Antibody variants against a Bacillota PC4-domain protein

A lysine on a β-strand is the landmark of this site, with both antibody chains reaching it and isoleucines lying along the strand on either side. It belongs to our target, a transcriptional coactivator p15 (PC4) C-terminal domain-containing protein from Bacillota. All structures and binding effects described here are computed, and none is measured.

Target sequence: MAEIKYEIIEKIAVLSEKGNWTKEFNKVSWNNRPAKFDLRDWNHEEGKMGKGVTLSDEEARILKEALDKTL

Starting antibody Fv: VH: QVQLVQSGAEVKKPGSSVKVSCKASGGTSSINVIHWVRQAPGQGLEWMGIILIGSGEPYYNQRFKGRVTITADESTSTAYMELSSLRSEDTAVYYCARHKVLTRYGQILDVWGQGTLVTVSS VL: DIVMTQTPLSLSVTPGQPASISCRSSQSLVKKGFWTQLHWYLQKPGQSPQLLIYEVSKRFSGVPDRFSGSGSGTDFTLKISRVEAEDVGVYYCMQFMNLQATFGQGTKLEIK

Structure prediction before any mutation:
């Protein structure tokens, strides 16, 4: 299988922890593409990335406004 | 181990430009993200910007507004910083530094180049 | 832009005595759930900077335990419990948020 290449350019926040898994919000470049916001589970002890989604800058701005109005 | 080797010292006239290179070599780890930092004589460190070598995507300190261009060549693991419209105030040592993400912790500048002196004089 | 202000700018210390360097940010670097991107670097005479402390209080590999960091909010401190001759140089705090980094002005440490 082709190895997924990624580079975290900015570590931003840990949203939650459960055992060795953290749910994190970071800025990440995937497969040499421009970096996007990334909301994802990580297992740092096993070096595994979990499920997650990327967000463009515009998607993140809309999410921020939605959260501000709802929380 | 991983080293960042920079191009040699340069003497430039006001109004010209300079392009400094930073080549990663040694070790087995990829070098994917590079910062540029300068230091004028007798002064502190000033951050100039960052580049992702793989994507070629730079992010700049706004204070350099249009005068700095940071680029990369992934095939040679080399980053470049070009500063245009040089002034005497741009006389400084220019450093590159590797951005490393620590697993469960934040990010750091763990490997620095030797520095490149750029002198701007009339 | 986050401004980092160090005090003092110069420090002269008798060997074996403690030293303390303060760094203040123009806005809080600490928020629940967020990484605190406050780091300390030492530039020894004639050398490139080297990392000492990352994320406020964590010692980088090979850094002696006489170095410690602390702080919260806008106020951060680097302490050296017993200054040695090899500690001479300029100390910088640094923040990195929103893909923008700023350094403090530096604190020059000398042995008297």
């Amino acid at each position: 299988m082709a190895e997924i290449k990624y580079e975290i350019i900015e570590k931003i926040a840990v949203l939650s922890e459960k055992g060795n898994w953290t749910k994190e919000f970071n800025k990440v470049s995937w497969n040499n593409r421009p970096a996007k916001f990334d909301l994802r589970d990580w297992n740092h002890e096993e070096g595994k990335m979990g499920k997650g989604v990327t967000l463009s800058d515009e998607e993140a701005r809309i999410l921020k406004e939605a959260l501000d109005k709802t929380l | 181990q991983v080293q960042l080797v920079q191009s040699g010292a340069e003497v430039k006239k006001p109004g010209s430009s300079v392009k400094v290179s930073c080549k990663a070599s040694g070790g087995t780890s990829s070098i994917n993200v590079i910062h540029w930092v300068r230091q004028a004589p007798g002064q502190g460190l000033e951050w100039m910007g960052i580049i992702l070598i793989g994507s070629g995507e730079p992010y700049y300190n706004q204070r350099f507004k249009g005068r700095v261009t940071i680029t990369a060549d992934e095939s040679t693991s080399t980053a470049y910083m070009e500063l245009s419209s040089l002034r005497s105030e741009d006389t400084a040592v220019y450093y590159c530094a590797r951005h490393k993400v620590l697993t469960r912790y934040g990010q750091i500048l763990d490997v620095w180049g030797q520095g490149t002196l750029v002198t701007v004089s009339s | 832009d986050i401004v980092m202000t160090q005090t003092p700018l110069s420090l002269s210390v008798t060997p074996g005595q403690p030293a303390s360097i303060s760094c203040r940010s123009s806005q809080s670097l600490v928020k629940k759930g967020f990484w605190t991107q406050l780091h300390w670097y030492l530039q020894k005479p004639g050398q490139s900077p080297q990392l000492l402390i990352y994320e406020v209080s964590k010692r980088f590999s090979g850094v002696p335990d006489r170095f410690s960091g602390s702080g919260s909010g806008t106020d951060f401190t680097l302490k050296i419990s017993r200054v040695e001759a090899e500690d001479v140089g300029v100390y910088y705090c640094m923040q990195f948020m929103n893909l923008q980094a700023t350094f403090g002005q530096g604190t020059k440490l000398e042995i008297k």

Numbering runs sequentially along each chain, and antibody residues are marked heavy or light. In the starting model, heavy CDR-H3 lies against target I8 through K11, while light CDR-L3 meets target I9 and E10. Light CDR-L1 pairs its backbone with that of target I12 and V14, and heavy CDR-H2 reaches from target I9 to the loop around target P34. Each step is compared with the parent sequence, meaning the best design so far.

We begin with heavy S55→W, whose predicted outcome for engagement of the target is a large loss. The serine, in CDR-H2, rests against target R33. The tryptophan variant cannot be placed reliably on the target, so its contacts are unknown, but the indole is probably too bulky for a position so close to the loop. The serine stays.

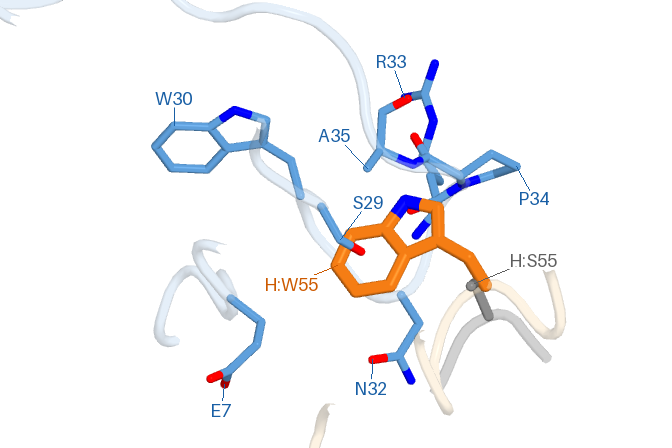
Heavy S55→W is laid onto the parent's pose, with the old side chain gray, the new one orange, and target residues including N32, R33 and P34 blue. Only one of the repeated predictions is pictured each time, with dashes for its possible hydrogen bonds; the text counts only contacts that most of the models share.

With heavy H99→W, predicted binding moves downward. This CDR-H3 histidine hydrogen-bonds to the backbone of target I9, and the variant has no dependable pose. Tryptophan can also donate a hydrogen bond, but its larger ring may be unable to present the donor in the same place. The parent sequence is unchanged.

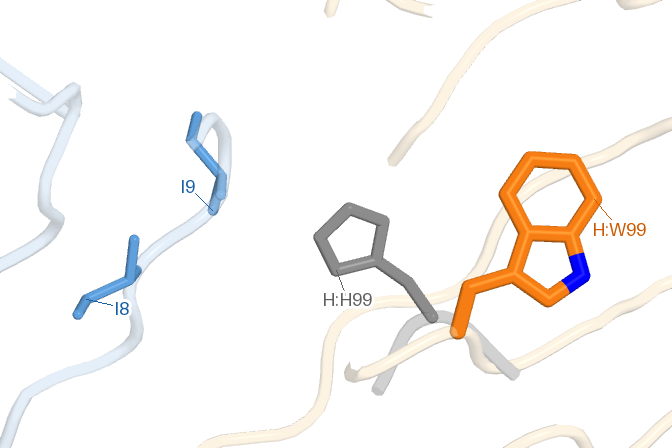
Heavy H99→W is shown beside target I8 and I9.

The next variant carries heavy L102→F, and the computed verdict is destabilizing for binding. The leucine, also in CDR-H3, only grazes target K11, yet with phenylalanine the placement of the antibody becomes uncertain. So faint a contact does not explain the loss. The leucine is retained.

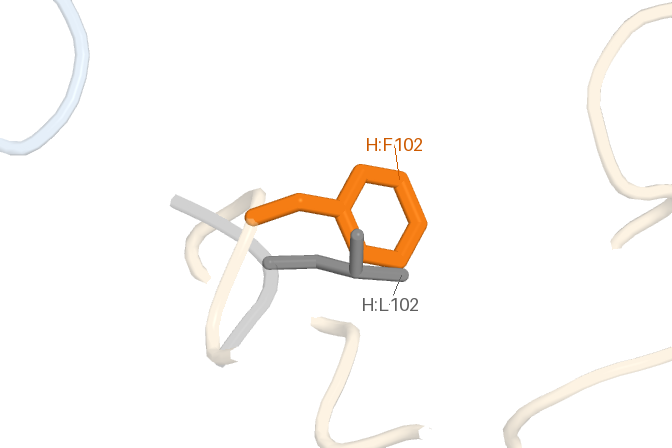
Heavy L102→F is shown with no target residue near enough to draw.

For heavy Q107→G, the modelled outcome is a large loss of engagement. The CDR-H3 glutamine lies against target E10 and hydrogen-bonds to the backbone of target K11. Glycine has no side chain for either job, which may be why no convincing complex emerges. The mutation is dropped.

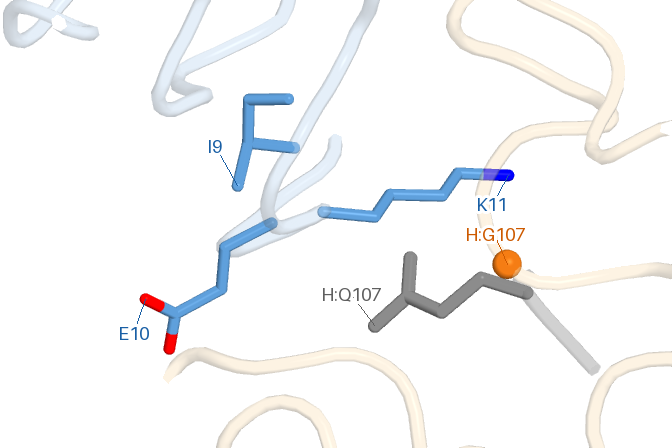
Heavy Q107→G is shown with target I9, E10 and K11.

Heavy S55→R sends expected binding downward. Where serine sits against target R33, arginine leaves the binding mode unresolved. A long, positively charged side chain beside another arginine could suffer both crowding and repulsion. The starting design remains the parent sequence.

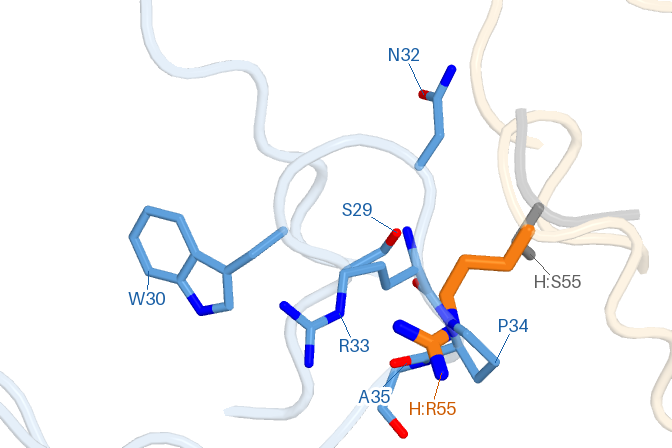
Heavy S55→R is laid onto the parent's pose near target N32, R33 and P34.

Heavy I50→F is predicted to destabilize binding. This CDR-H2 isoleucine has no persistent contact with the target, and the variant gives no trustworthy pose, so contacts offer no explanation. The rigid ring might disturb packing within the antibody itself. The isoleucine stays.

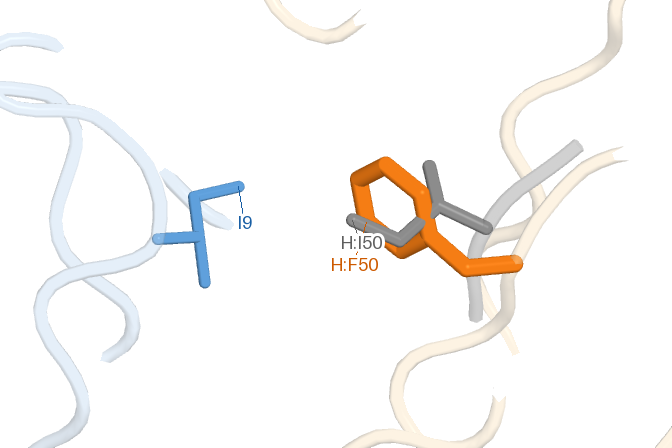
Heavy I50→F is shown near target I9.

The predicted outcome of heavy Y105→G is improved engagement. The CDR-H3 tyrosine merely brushes target K11, whereas the glycine hydrogen-bonds to it through the backbone. The backbone of heavy L102 now also bonds to target K11, and that of heavy G54 to target N32. Meanwhile, target E7 loses its hydrogen bond from heavy N32 and its packing with heavy V33. My inference is that shedding the ring lets the loop bring its main chain around the lysine. This variant becomes the parent sequence.

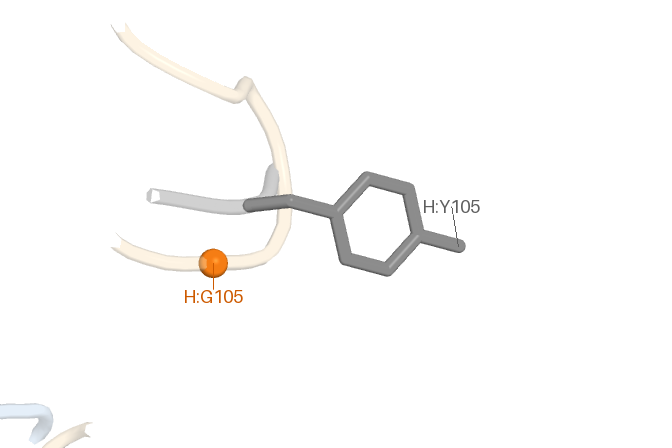
Heavy Y105→G is shown with no target residue within drawing distance.

For light G33→Y/F34→W, the direction of computed binding is downward. In CDR-L1, light Y33 preserves the glycine's backbone pairing with target V14. Light W34, however, touches only target A13, where the phenylalanine also covers target I12, and neighbouring light W35 loses its backbone bond to that isoleucine. The added bulk seems to ease the loop away from the strand, though neither mutation can be blamed alone. Neither is kept.

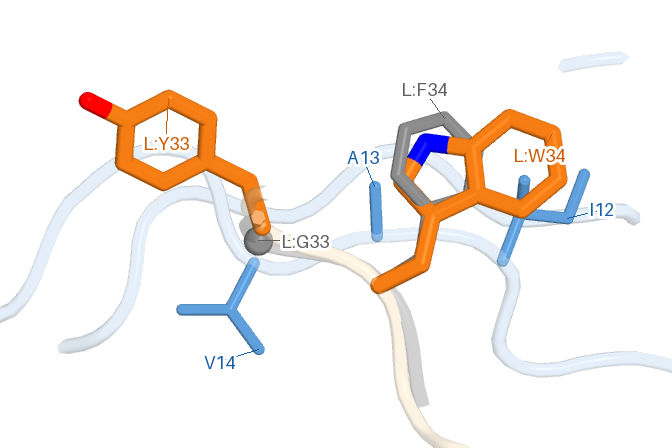
Light G33→Y/F34→W is shown along target I12, A13 and V14.

The variant combining heavy H99→F/light L99→H is modelled as strongly destabilizing for binding. Phenylalanine cannot supply the heavy histidine's hydrogen bond to the backbone of target I9. The light leucine, in CDR-L3, nestles against target I9, E10 and K27 and bonds to E10 through its backbone, a setting that may suit a polar ring poorly. With no reliable pose, we cannot apportion the damage, and the pair is discarded.

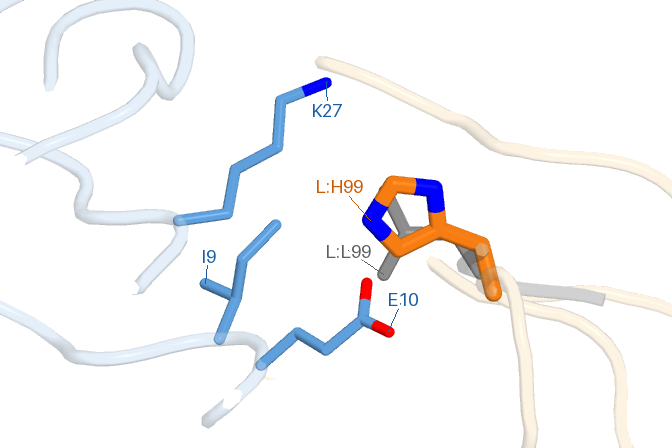
Light L99→H is shown with target I9, E10 and K27.

The expected result of heavy L102→D/light F34→V is a loss of engagement. The aspartate gives up the leucine's backbone bond to target K11 and finds no lasting partner. The valine keeps the phenylalanine's contact with target A13 but trades target I12 for K11.

The rest of the interface shifts too. Heavy N32 gains a hydrogen bond to target E7, and heavy Q107 one to the backbone of target I9. Heavy I50 leaves target I9, which it touches in the current parent, heavy G54 loses its bond to target N32, and heavy S55 slides from target N32 to R33. The gains apparently fail to offset the losses, and the parent sequence stands.

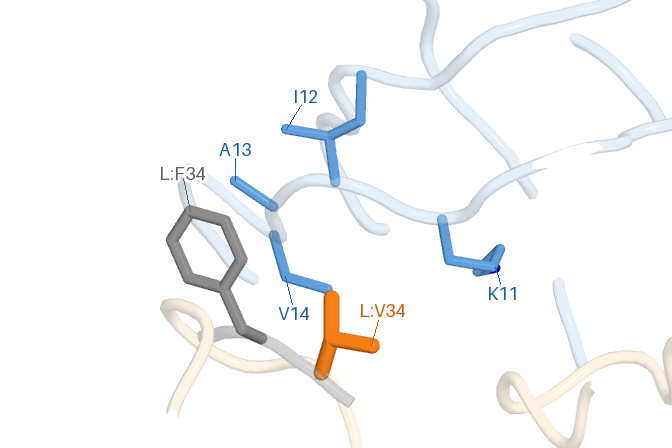
Light F34→V is shown with target K11 through V14, the old binder laid onto the new pose.

Heavy N32→Y takes predicted binding downward. The CDR-H1 asparagine rests on target E7, while the tyrosine holds no consistent contact. Heavy I31 moves against target E7 instead, and heavy G54 loses its backbone bond to target N32. A compact polar side chain appears to fit beside this glutamate better than a large ring, and the asparagine remains.

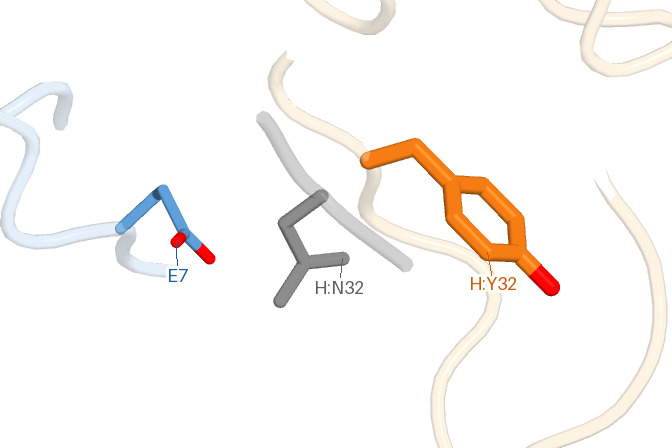
Heavy N32→Y is shown beside target E7.

On heavy G105→A/light F34→Y, the computed verdict is destabilizing for binding. Locally little changes: alanine keeps the backbone bond to target K11, and tyrosine covers target I12 and A13 as phenylalanine does. Farther away, heavy G54 loses its bond to target N32 and light F96 its contact with target E10. A subtle shift of the antibody could account for this, but we cannot say which mutation causes it. Both are set aside.

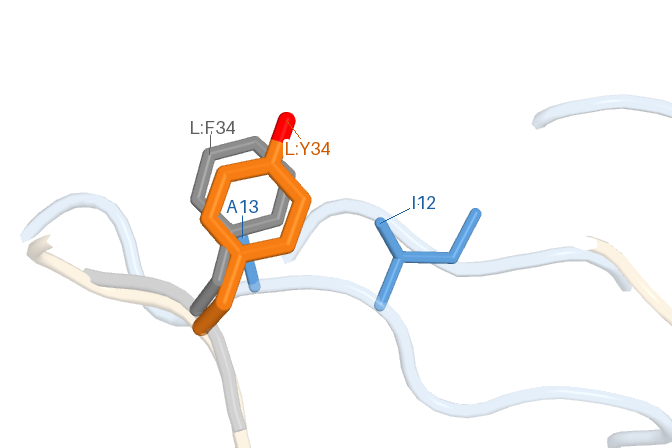
Light F34→Y is shown against target I12 and A13.

The modelled outcome of heavy L52→N/light M97→N is better engagement. In CDR-H2, heavy N52 retains the leucine's packing against target I9 and adds a hydrogen bond to target S29. In CDR-L3, light N97 only skims target E10, as the methionine does. Heavy N32 regains its bond to target E7, while heavy I50 and Y59 come off target I9. The bond to the serine is a tempting explanation, but the mutations arrive together and share the credit. Both enter the parent sequence.

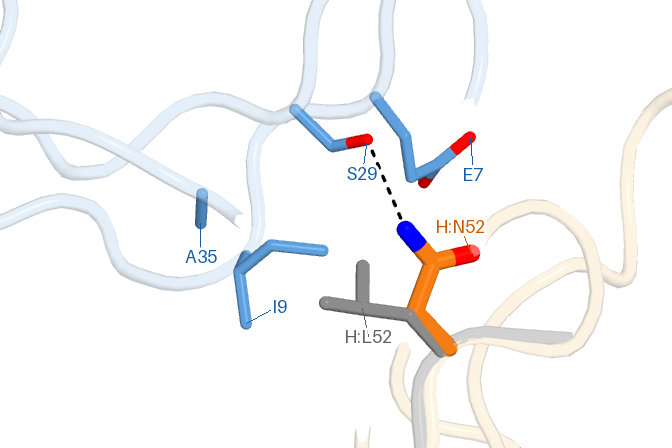
Heavy L52→N is shown among target E7, I9, S29 and A35.

With heavy N52→V, predicted binding stays about level. Valine still lies against target I9 but cannot hydrogen-bond to target S29. That bond therefore seems dispensable, and the preceding gain may owe something to a side chain smaller than leucine, or to the light-chain mutation. The parent sequence keeps asparagine.

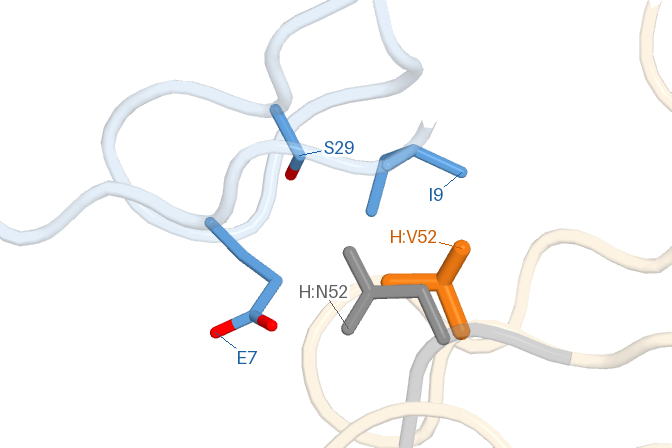
Heavy N52→V is shown with target E7, I9 and S29.

Heavy S55→R, now made in the updated parent sequence, is predicted to be strongly destabilizing for binding. Here the serine leans on target N32, and the arginine variant again has no well-defined placement. Since neutral tryptophan also fares badly, size is a simpler common explanation than charge. The serine is retained.

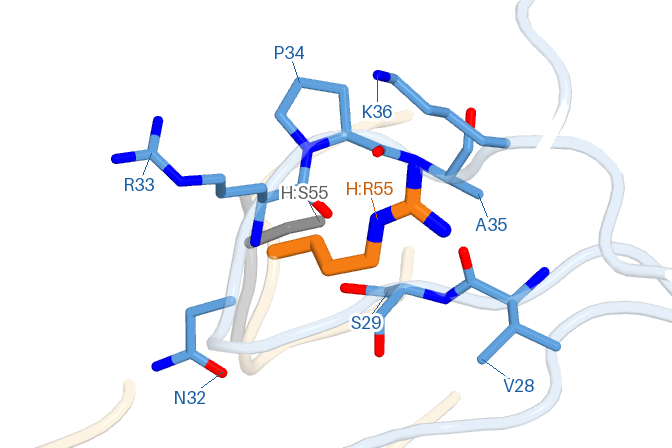
Heavy S55→R is laid onto the parent's pose beside target residues including N32, R33, P34 and K36.

Light Q37→N moves computed binding upward. This CDR-L1 mutation keeps the amide and shortens the side chain by a methylene. Both residues make only glancing contact with target K11, so the contacts do not explain the gain. The mutation is carried forward.

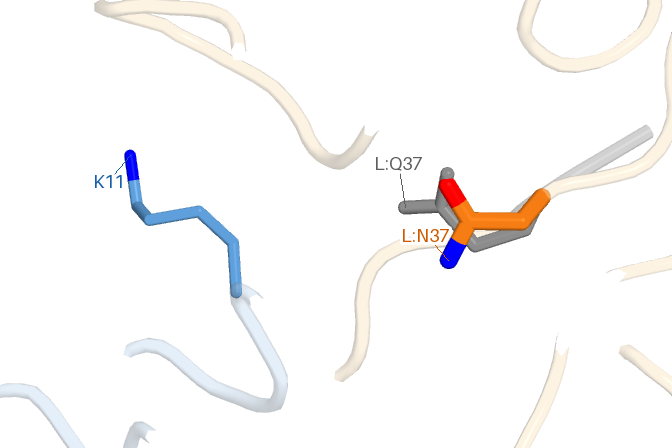
Light Q37→N is shown near target K11.

The best design overall thus carries heavy L52→N/Y105→G and light Q37→N/M97→N. It is predicted to bind far better than the start, and its interface is modelled with confidence.

Final antibody Fv: VH: QVQLVQSGAEVKKPGSSVKVSCKASGGTSSINVIHWVRQAPGQGLEWMGIINIGSGEPYYNQRFKGRVTITADESTSTAYMELSSLRSEDTAVYYCARHKVLTRGGQILDVWGQGTLVTVSS VL: DIVMTQTPLSLSVTPGQPASISCRSSQSLVKKGFWTNLHWYLQKPGQSPQLLIYEVSKRFSGVPDRFSGSGSGTDFTLKISRVEAEDVGVYYCMQFNNLQATFGQGTKLEIK

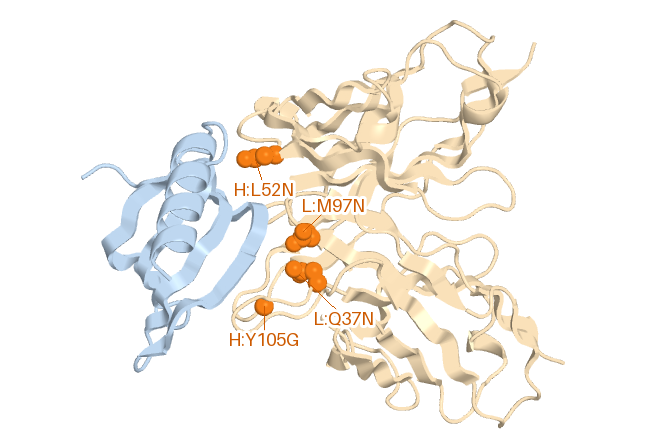
The whole final complex is shown with the target pale blue, the antibody pale orange, and side chains that differ from the start as orange spheres.

The predictions favor a binder that follows the target strand from I8 to V14 and makes good use of main-chain hydrogen bonds. Around target K11, that means the backbones of heavy L102, T103 and G105, with glycine preferred to tyrosine at heavy 105. Heavy H99 and Q107 supply polar side chains that reach the strand's backbone. Hydrophobic cover comes from heavy V101 and light F34, W35 and L99, while light G33 and W35 pair with the strand. Salt bridges from heavy R104 to target E17 and heavy E74 to target K5 flank the site, though no step tests them.

Elsewhere the predictions favor compact residues: serine at heavy 55, asparagine or valine at heavy 52, and asparagine at heavy 32 and light 37. They argue against stripping the side chain from heavy 107 and, above all, against added bulk, whether larger aromatic side chains at heavy 32, 50, 99 and 102, or tryptophan or arginine at heavy 55.